Side-chain requirements for an antibody Fv directed at killer suppression protein

The target is killer suppression protein, represented here by this sequence: MKVEFRTNKLKRQCEDPRSAQKEFGPDIGNKLTQRIGELVAAKSLKDIKAIPATRLHKLEGNRDDQYAVDLVHPYRLVFKPILENKSDISKLELITIVRIEEVVDYHGKKK

Its site is largely helical and mixes charged side chains with small nonpolar patches. The binder is an antibody Fv that starts as: VH: EVQLVESGGGLVQPGRSLRLSCTASGFTFSKYSMDWVRQAPGKGLEWVAEIFTKDDDSHTEYAESVKGRFTISRDDSKSIVYLQMNSLRTEDTALYYCTREFPVKVGGFSYFGMDVWGKGTTVTVSS VL: DIQMTQSPSSVSASVGDRVTITCRASQSVSSYLNWYQQKPGKAPKLLIYKASTLQSGVPSRFSGSGSGTDFTLTISSLQPEDFASYFCQQSYIGPLTFGGGTKVEME

Co-folded model of the target and the binder:
């Protein structure tokens, strides 16, 4: 699928394993590279859901327009579906473009 | 024409310092990561250090054998990359190459190769 | 650190021979593997990047294959200008590391 990035720095970190490792360390960086490869190769988020290790889930609250996949505990990769129709946010087979938002520690922050 | 020209090599005693320079021409220097690679006489290639672009906060990486002793830096306004070598040891004796890493984007990833090399500058550390 | 093990360390061959050089990484480097050629007294020259993609201007008799931990450089029909040393290099994880080299010399 098409993968976009919120910032140029984030784009470099996702596109270059060495930049990912420098920012996040080898374990998180290597997992980030793996997750980006899975997103690029997938036809839609439905394919990502079929990979149990990603633990793909939609965020809650004021971030309910965004999804996350697991990296290395407690870190996750957060991204936003790019949709013409926002009512399609839960239709994984229709989500074919995503924008990477951040790598974040979700340690105890969500319900 | 794309060129890299190294300078600053010489004969020095153990424990002393040298600063290598690499002057780049024929390309937009600020857009490329730069490396130092060394080759001891009759030996293979050993990566020494890397400096990323300003867009990557000019991050640096070092081989374990030189970490804490060598410092790579760059001056984008002059198109120069430097290697400050402190506390030199006899095992640092080598021909030092300056290299450019060229990115190729494939399938959402950047792949790098050292596509331009200088001729090298010789450092001899001997008592 | 990822250790790169090249074999053989040297090979004696004749013009027209098929030459195969292998490179093994101590852990997966995916396809982040480059091959370089170095002639005596000269700087290295990039031959192959991304395991199997030829650099511009490199003759088609050179080919690369592999992914993960095991990689191969092949020269399908050795030419006089191919007598040189060859190095693999991983670019997946810093620090960057080279193989020990393979010297291809005239029989």
């Amino acid at each position: 699928m098409k993968v976009e990035f919120r910032t140029n720095k984030l784009k470099r970190q996702c596109e270059d394993p060495r930049s990912a490792q420098k920012e996040f360390g080898p374990d998180i960086g290597n997992k980030l590279t793996q997750r980006i490869g899975e997103l690029v190769a997938a036809k839609s988020l439905k394919d990502i859901k079929a990979i149990p290790a990603t633990r793909l889930h939609k965020l809650e609250g004021n971030r309910d327009d965004q999804y996350a996949v697991d990296l290395v505990h407690p870190y996750r990769l957060v991204f936003k579906p790019i949709l013409e129709n926002k009512s399609d946010i839960s239709k994984l087979e229709l989500i074919t473009i995503v924008r990477i938002e951040e790598v974040v520690d979700y340690h105890g922050k969500k319900k | 024409e794309v060129q890299l020209v190294e300078s600053g090599g010489g004969l020095v005693q153990p424990g002393r310092s040298l600063r290598l320079s690499c002057t780049a021409s024929g390309f937009t220097f600020s857009k490329y990561s730069m490396d130092w690679v060394r080759q001891a006489p009759g030996k293979g290639l050993e990566w020494v250090a890397e400096i990323f672009t300003k867009d990557d906060d000019s991050h640096t990486e070092y081989a374990e054998s030189v970490k804490g002793r060598f410092t790579i830096s760059r001056d984008d306004s002059k198109s120069i990359v430097y290697l400050q070598m402190n506390s030199l040891r006899t095992e640092d004796t080598a021909l030092y190459y300056c290299t450019r890493e060229f990115p190729v984007k494939v399938g959402g990833f950047s792949y790098f190769g050292m596509d331009v090399w200088g001729k090298g500058t010789t450092v001899t550390v001997s008592s | 650190d990822i250790q790169m093990t090249q074999s053989p360390s040297s090979v004696s061959a004749s013009v027209g021979d098929r030459v195969t050089i292998t490179c093994r990484a101590s852990q997966s480097v995916s396809s982040y593997l480059n091959w370089y050629q170095q002639k005596p007294g000269k700087a290295p020259k990039l031959l192959i990047y991304k395991a199997s993609t030829l650099q511009s201007g490199v003759p088609s008799r050179f080919s690369g294959s592999g992914s993960g931990t095991d990689f191969t450089l092949t020269i399908s029909s050795l030419q006089p200008e191919d007598f040189a040393s060859y190095f693999c290099q991983q670019s997946y994880i810093g620090p960057l590391t080279f193989g020990g080299g393979t010297k291809v010399e005239m029989e």

Numbering runs sequentially along each chain rather than following an antibody scheme, and residues without a heavy-chain or light-chain label belong to the target. The site takes in much of the stretch from Asn8 to Lys22, along with a helical surface around Thr33, Ile36 and Gly37. No experiment underlies the structures or binding outcomes described here; all are predictions. Each mutant is made from the current lead, initially the starting design, and compared with it.

The predicted change in binding for heavy-chain E101H is a large decrease. The original glutamate, in CDR-H3, forms a salt bridge with Arg18, whereas the mutant cannot be placed reliably on the target. A mostly neutral histidine probably compensates poorly for the arginine's charge, and the glutamate stays.

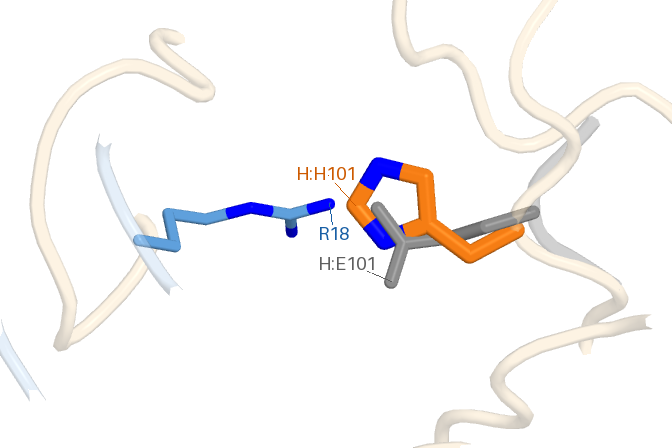
Heavy-chain E101H is laid onto the earlier pose beside Arg18, with the old side chain gray, the new one orange and the target residue blue. Each close-up shows one of several predicted models, with close polar atoms joined by dashes; only those that persist from model to model count as bonds in the text.

Once heavy-chain D55T is made, the modelled interaction is weakened. This CDR-H2 aspartate rests against Arg12 and shares a backbone hydrogen bond with it. Threonine yields no dependable structure, so the cause is uncertain, although its branched side chain may suit the loop poorly. The mutation is dropped.

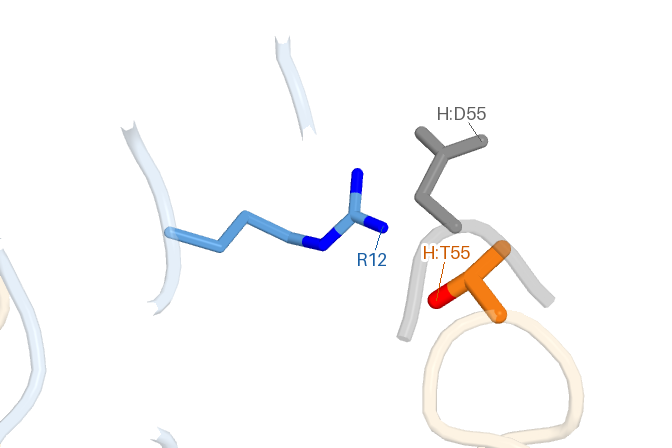
Heavy-chain D55T is shown with Arg12.

For light-chain G94Y, the prediction is better binding. In CDR-L3, the glycine's backbone hydrogen bond to Gln21 gives way to a tyrosine lying against Arg18, plausibly because an aromatic ring offers arginine a broad surface. Contacts also shift elsewhere: heavy-chain Phe52 meets Arg12, heavy-chain Asp55 moves from Arg12 to Asn8, and heavy-chain His59 leaves Lys22. This mutant becomes the current lead.

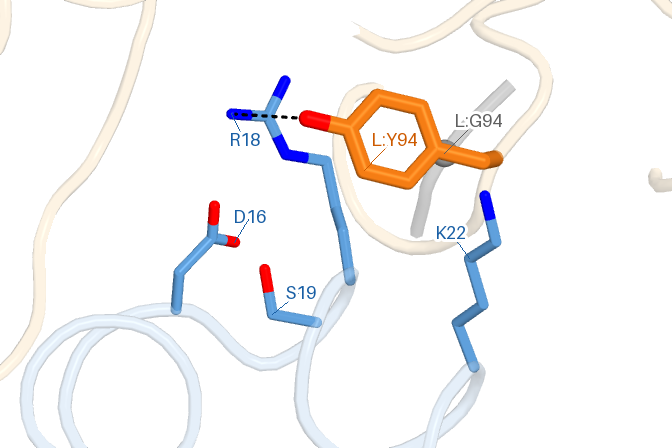
Light-chain G94Y is shown with Asp16, Arg18, Ser19 and Lys22, the old binder laid onto the new pose.

If the binder undergoes light-chain Y94R, its complex is expected to form far less readily. The ring that lay against Arg18 is removed, and no trustworthy arrangement emerges. A positive charge near Arg18 and Lys22 is probably repelled. Tyrosine is retained.

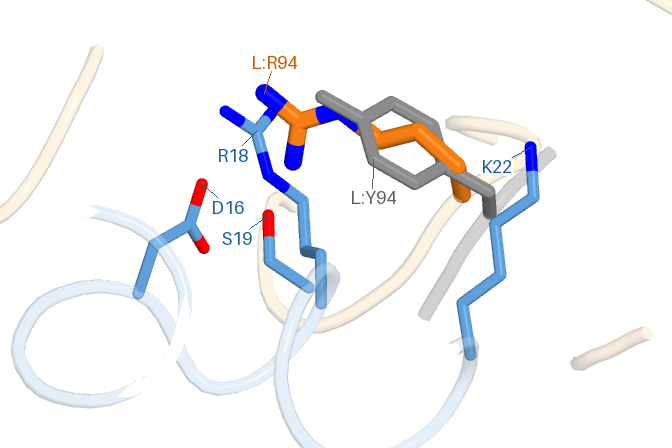
Light-chain Y94R is laid onto the earlier pose among Asp16, Arg18, Ser19 and Lys22.

Compared with the current lead, heavy-chain F109N ranks about equally for predicted binding. The CDR-H3 phenylalanine covers Glu15, Thr33, Ile36 and Gly37, while asparagine instead hydrogen-bonds to the Thr33 backbone. That bond, with contacts gained elsewhere at Arg12 and Gln21, may offset the lost packing. With no gain, the phenylalanine stays.

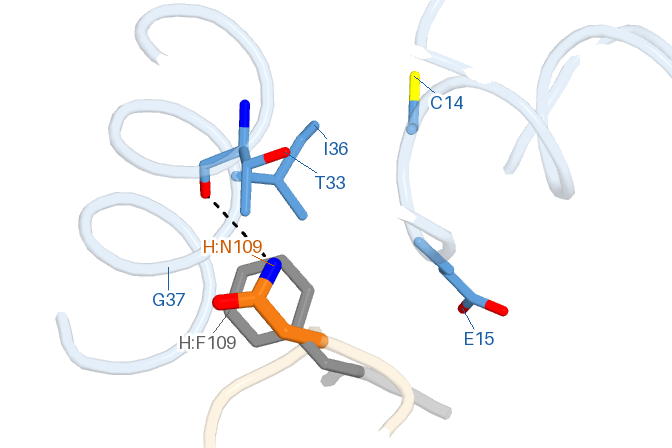
Heavy-chain F109N is shown with Cys14, Glu15, Thr33, Ile36 and Gly37.

The computed effect of light-chain Y32V is a decrease in binding. The CDR-L1 tyrosine sits against Pro17, but valine keeps no lasting contact with the target, and light-chain Tyr92 loses its backbone hydrogen bond with Arg18. Aromatic rings pair well with proline, and valine seems too short to substitute. The current lead is unchanged.

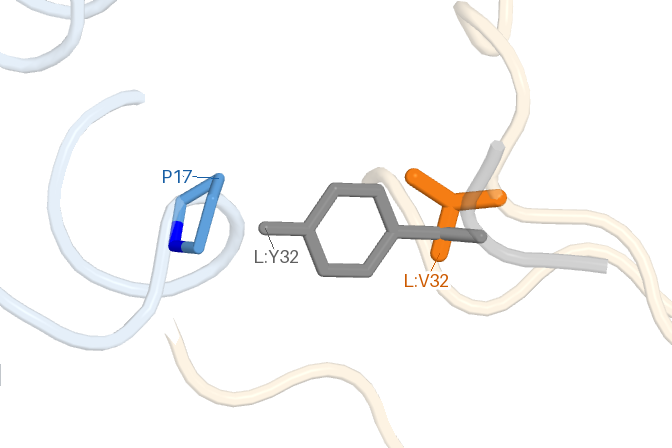
Light-chain Y32V is shown with Pro17.

With light-chain L96W in place, the predicted interaction is severely undermined. The CDR-L3 leucine touches Arg18, whereas the tryptophan mutant has no reliable bound structure. The bulky indole may crowd an arginine already surrounded by both antibody chains. Leucine is kept.

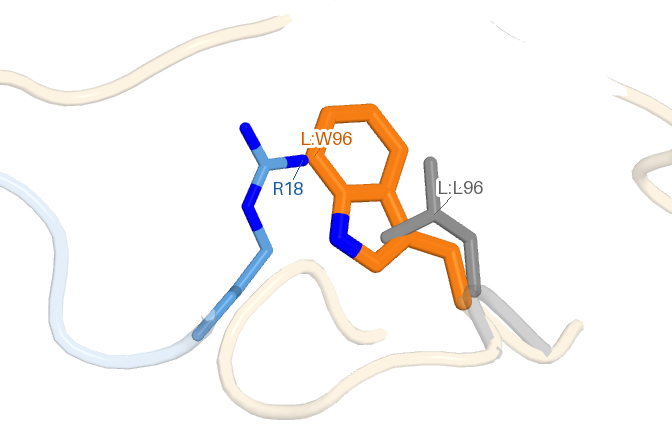
Light-chain L96W is laid onto the earlier pose beside Arg18.

For heavy-chain D56Y, the computed verdict is better binding. The CDR-H2 aspartate offers a backbone hydrogen bond to Arg12; tyrosine lies along Lys11 and Arg12 and hydrogen-bonds to Glu15. Its ring appears to suit the long stems of these basic side chains. A close approach of like charges between heavy-chain Lys105 and the target's Lys11 also disappears, which may help. The mutation joins light-chain G94Y in the current lead.

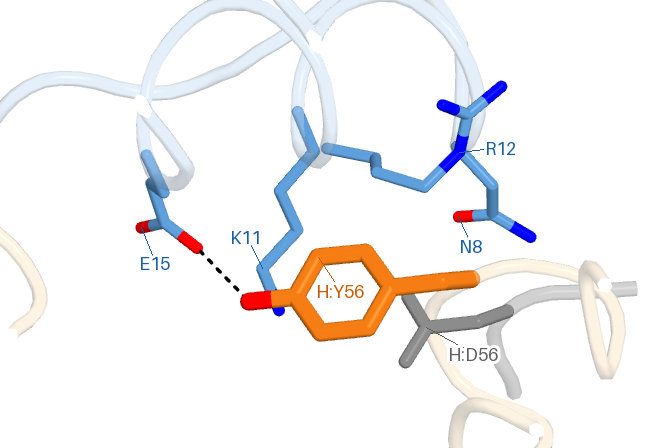
Heavy-chain D56Y is shown with Asn8, Lys11, Arg12 and Glu15.

If the binder takes the reversion light-chain Y94G, the complex is predicted to form much less readily. Glycine only grazes Arg18, where the tyrosine ring lay against it. This supports the inference that the side chain itself matters here, and tyrosine remains.

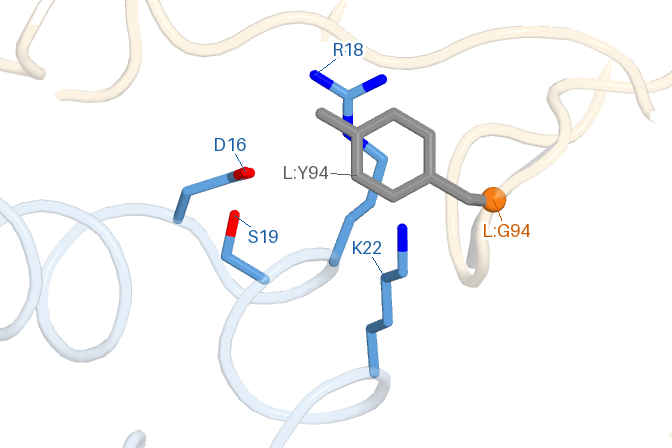
Light-chain Y94G is shown with Asp16, Arg18, Ser19 and Lys22.

Set against the current lead, heavy-chain Y56L ranks far lower for modelled binding. Leucine still contacts Lys11 and Arg12 but cannot hydrogen-bond to Glu15. Nonpolar contact alone thus seems insufficient, although this mutant does not separate the value of the flat ring from that of its hydroxyl. It is not carried forward.

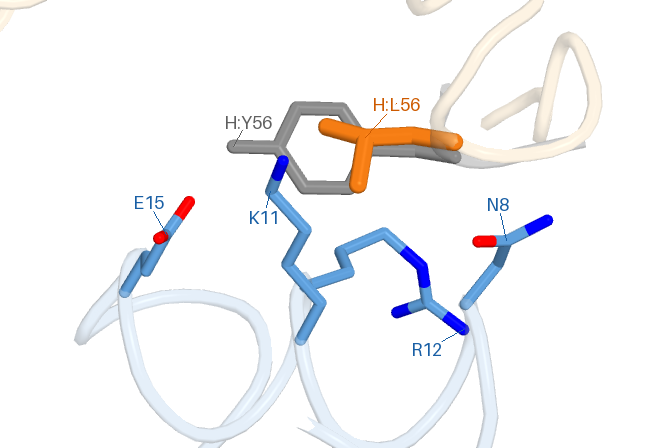
Heavy-chain Y56L is shown with Asn8, Lys11, Arg12 and Glu15.

The predicted change in binding for light-chain L96D is essentially none. Leucine only brushes Arg18 in the current lead, and aspartate forms a salt bridge with it. However, heavy-chain Glu101 loses its own bridge to that arginine, so one charge pair apparently just replaces another. Leucine stays.

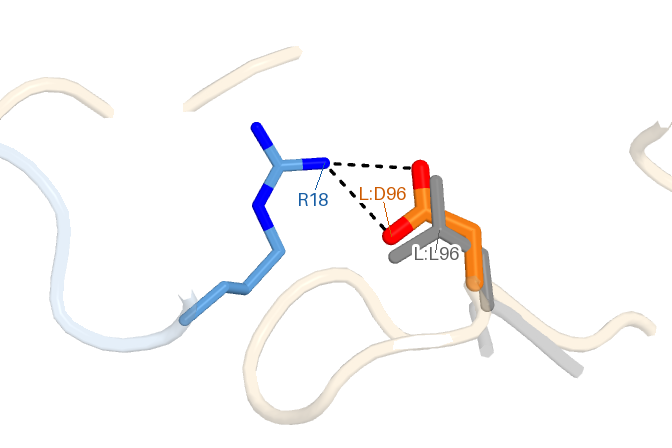
Light-chain L96D is shown with Arg18.

Once heavy-chain D55S is made, the modelled interaction is about as strong as before. The aspartate now forms a salt bridge with Lys11, while serine makes only glancing contact with Asn8 and Lys11. The bridge therefore seems to add little. The earlier loss with threonine could reflect its shape or the different neighbouring residues in that design. Aspartate is retained.

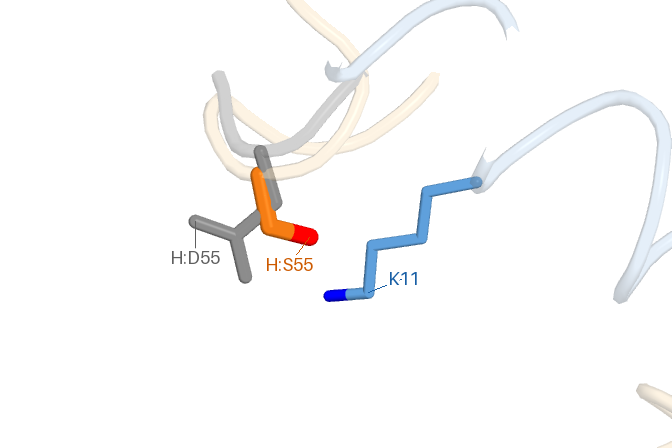
Heavy-chain D55S is shown with Lys11.

For heavy-chain S110N, the prediction is improved binding. The CDR-H3 serine hydrogen-bonds to the Glu15 backbone; asparagine holds that backbone through its own main chain and adds a hydrogen bond to Asp16. Its longer polar side chain may explain the gain, though other contacts move too. Heavy-chain Phe109 picks up Glu15 and Pro17, while heavy-chain Phe52 leaves Asp16 and heavy-chain Tyr56 loses its bond to Glu15. This mutant becomes the current lead.

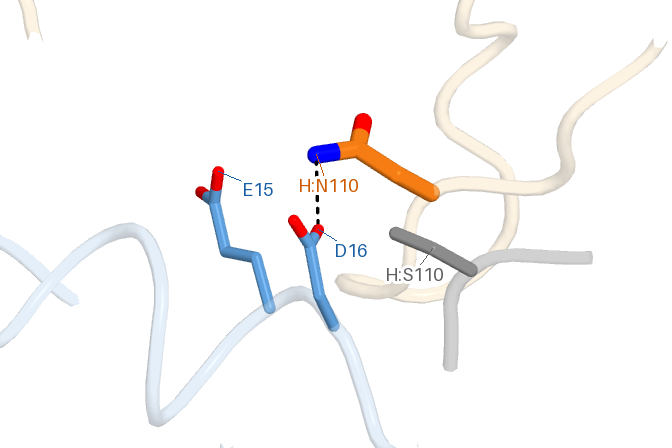
Heavy-chain S110N is shown with Glu15 and Asp16.

If the binder undergoes light-chain S91G, the complex is expected to form less readily. Both serine and glycine scarcely reach Arg18 from this CDR-L3 position, so direct contacts do not explain the result. Glycine may loosen the loop: light-chain Tyr92 loses its backbone bond with Arg18, and heavy-chain Asn110 loses its bond to Asp16, although CDR-H2 gains contacts with Asn8 and Glu15. Serine is kept.

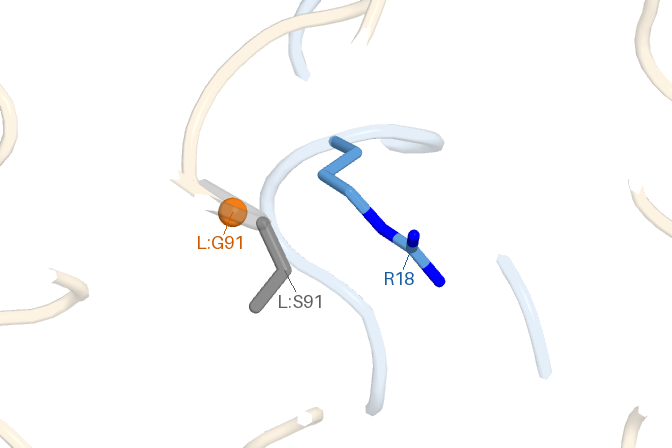
Light-chain S91G is shown with Arg18.

The best design overall combines light-chain G94Y with heavy-chain D56Y and S110N. It ranks far above the start for predicted binding, and its interface is modelled with confidence. Its sequence is: VH: EVQLVESGGGLVQPGRSLRLSCTASGFTFSKYSMDWVRQAPGKGLEWVAEIFTKDYDSHTEYAESVKGRFTISRDDSKSIVYLQMNSLRTEDTALYYCTREFPVKVGGFNYFGMDVWGKGTTVTVSS VL: DIQMTQSPSSVSASVGDRVTITCRASQSVSSYLNWYQQKPGKAPKLLIYKASTLQSGVPSRFSGSGSGTDFTLTISSLQPEDFASYFCQQSYIYPLTFGGGTKVEME

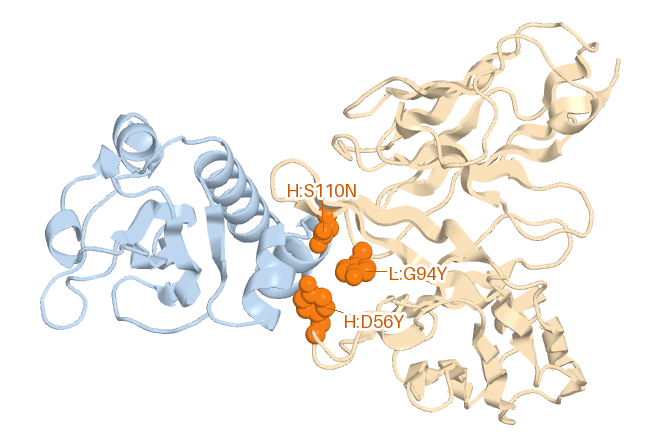
The final complex is shown with the target pale blue, the binder pale orange and the side chains that differ from the start as orange spheres.

The predictions favor a binder that surrounds Arg18 with acidic and aromatic side chains. Heavy-chain Glu50 and Glu101 supply the charge, while light-chain Tyr94 and heavy-chain Phe112 supply the rings. Tyrosine is also preferred at light-chain position 32, against Pro17, and at heavy-chain position 56, against Arg12, where its hydrogen bond to Glu15 appears dispensable. At heavy-chain position 110, they favor an asparagine that reaches Asp16.

There is some latitude, since heavy-chain Asn109, heavy-chain Ser55 and light-chain Asp96 each leave predicted binding about level in the design where they are tried. In the heavy chain, the predictions argue against histidine at 101, threonine at 55 and leucine at 56. In the light chain, they disfavor valine at 32 and, close to Arg18, a positive charge at 94, the bulk of tryptophan at 96, or glycine at 91 or 94.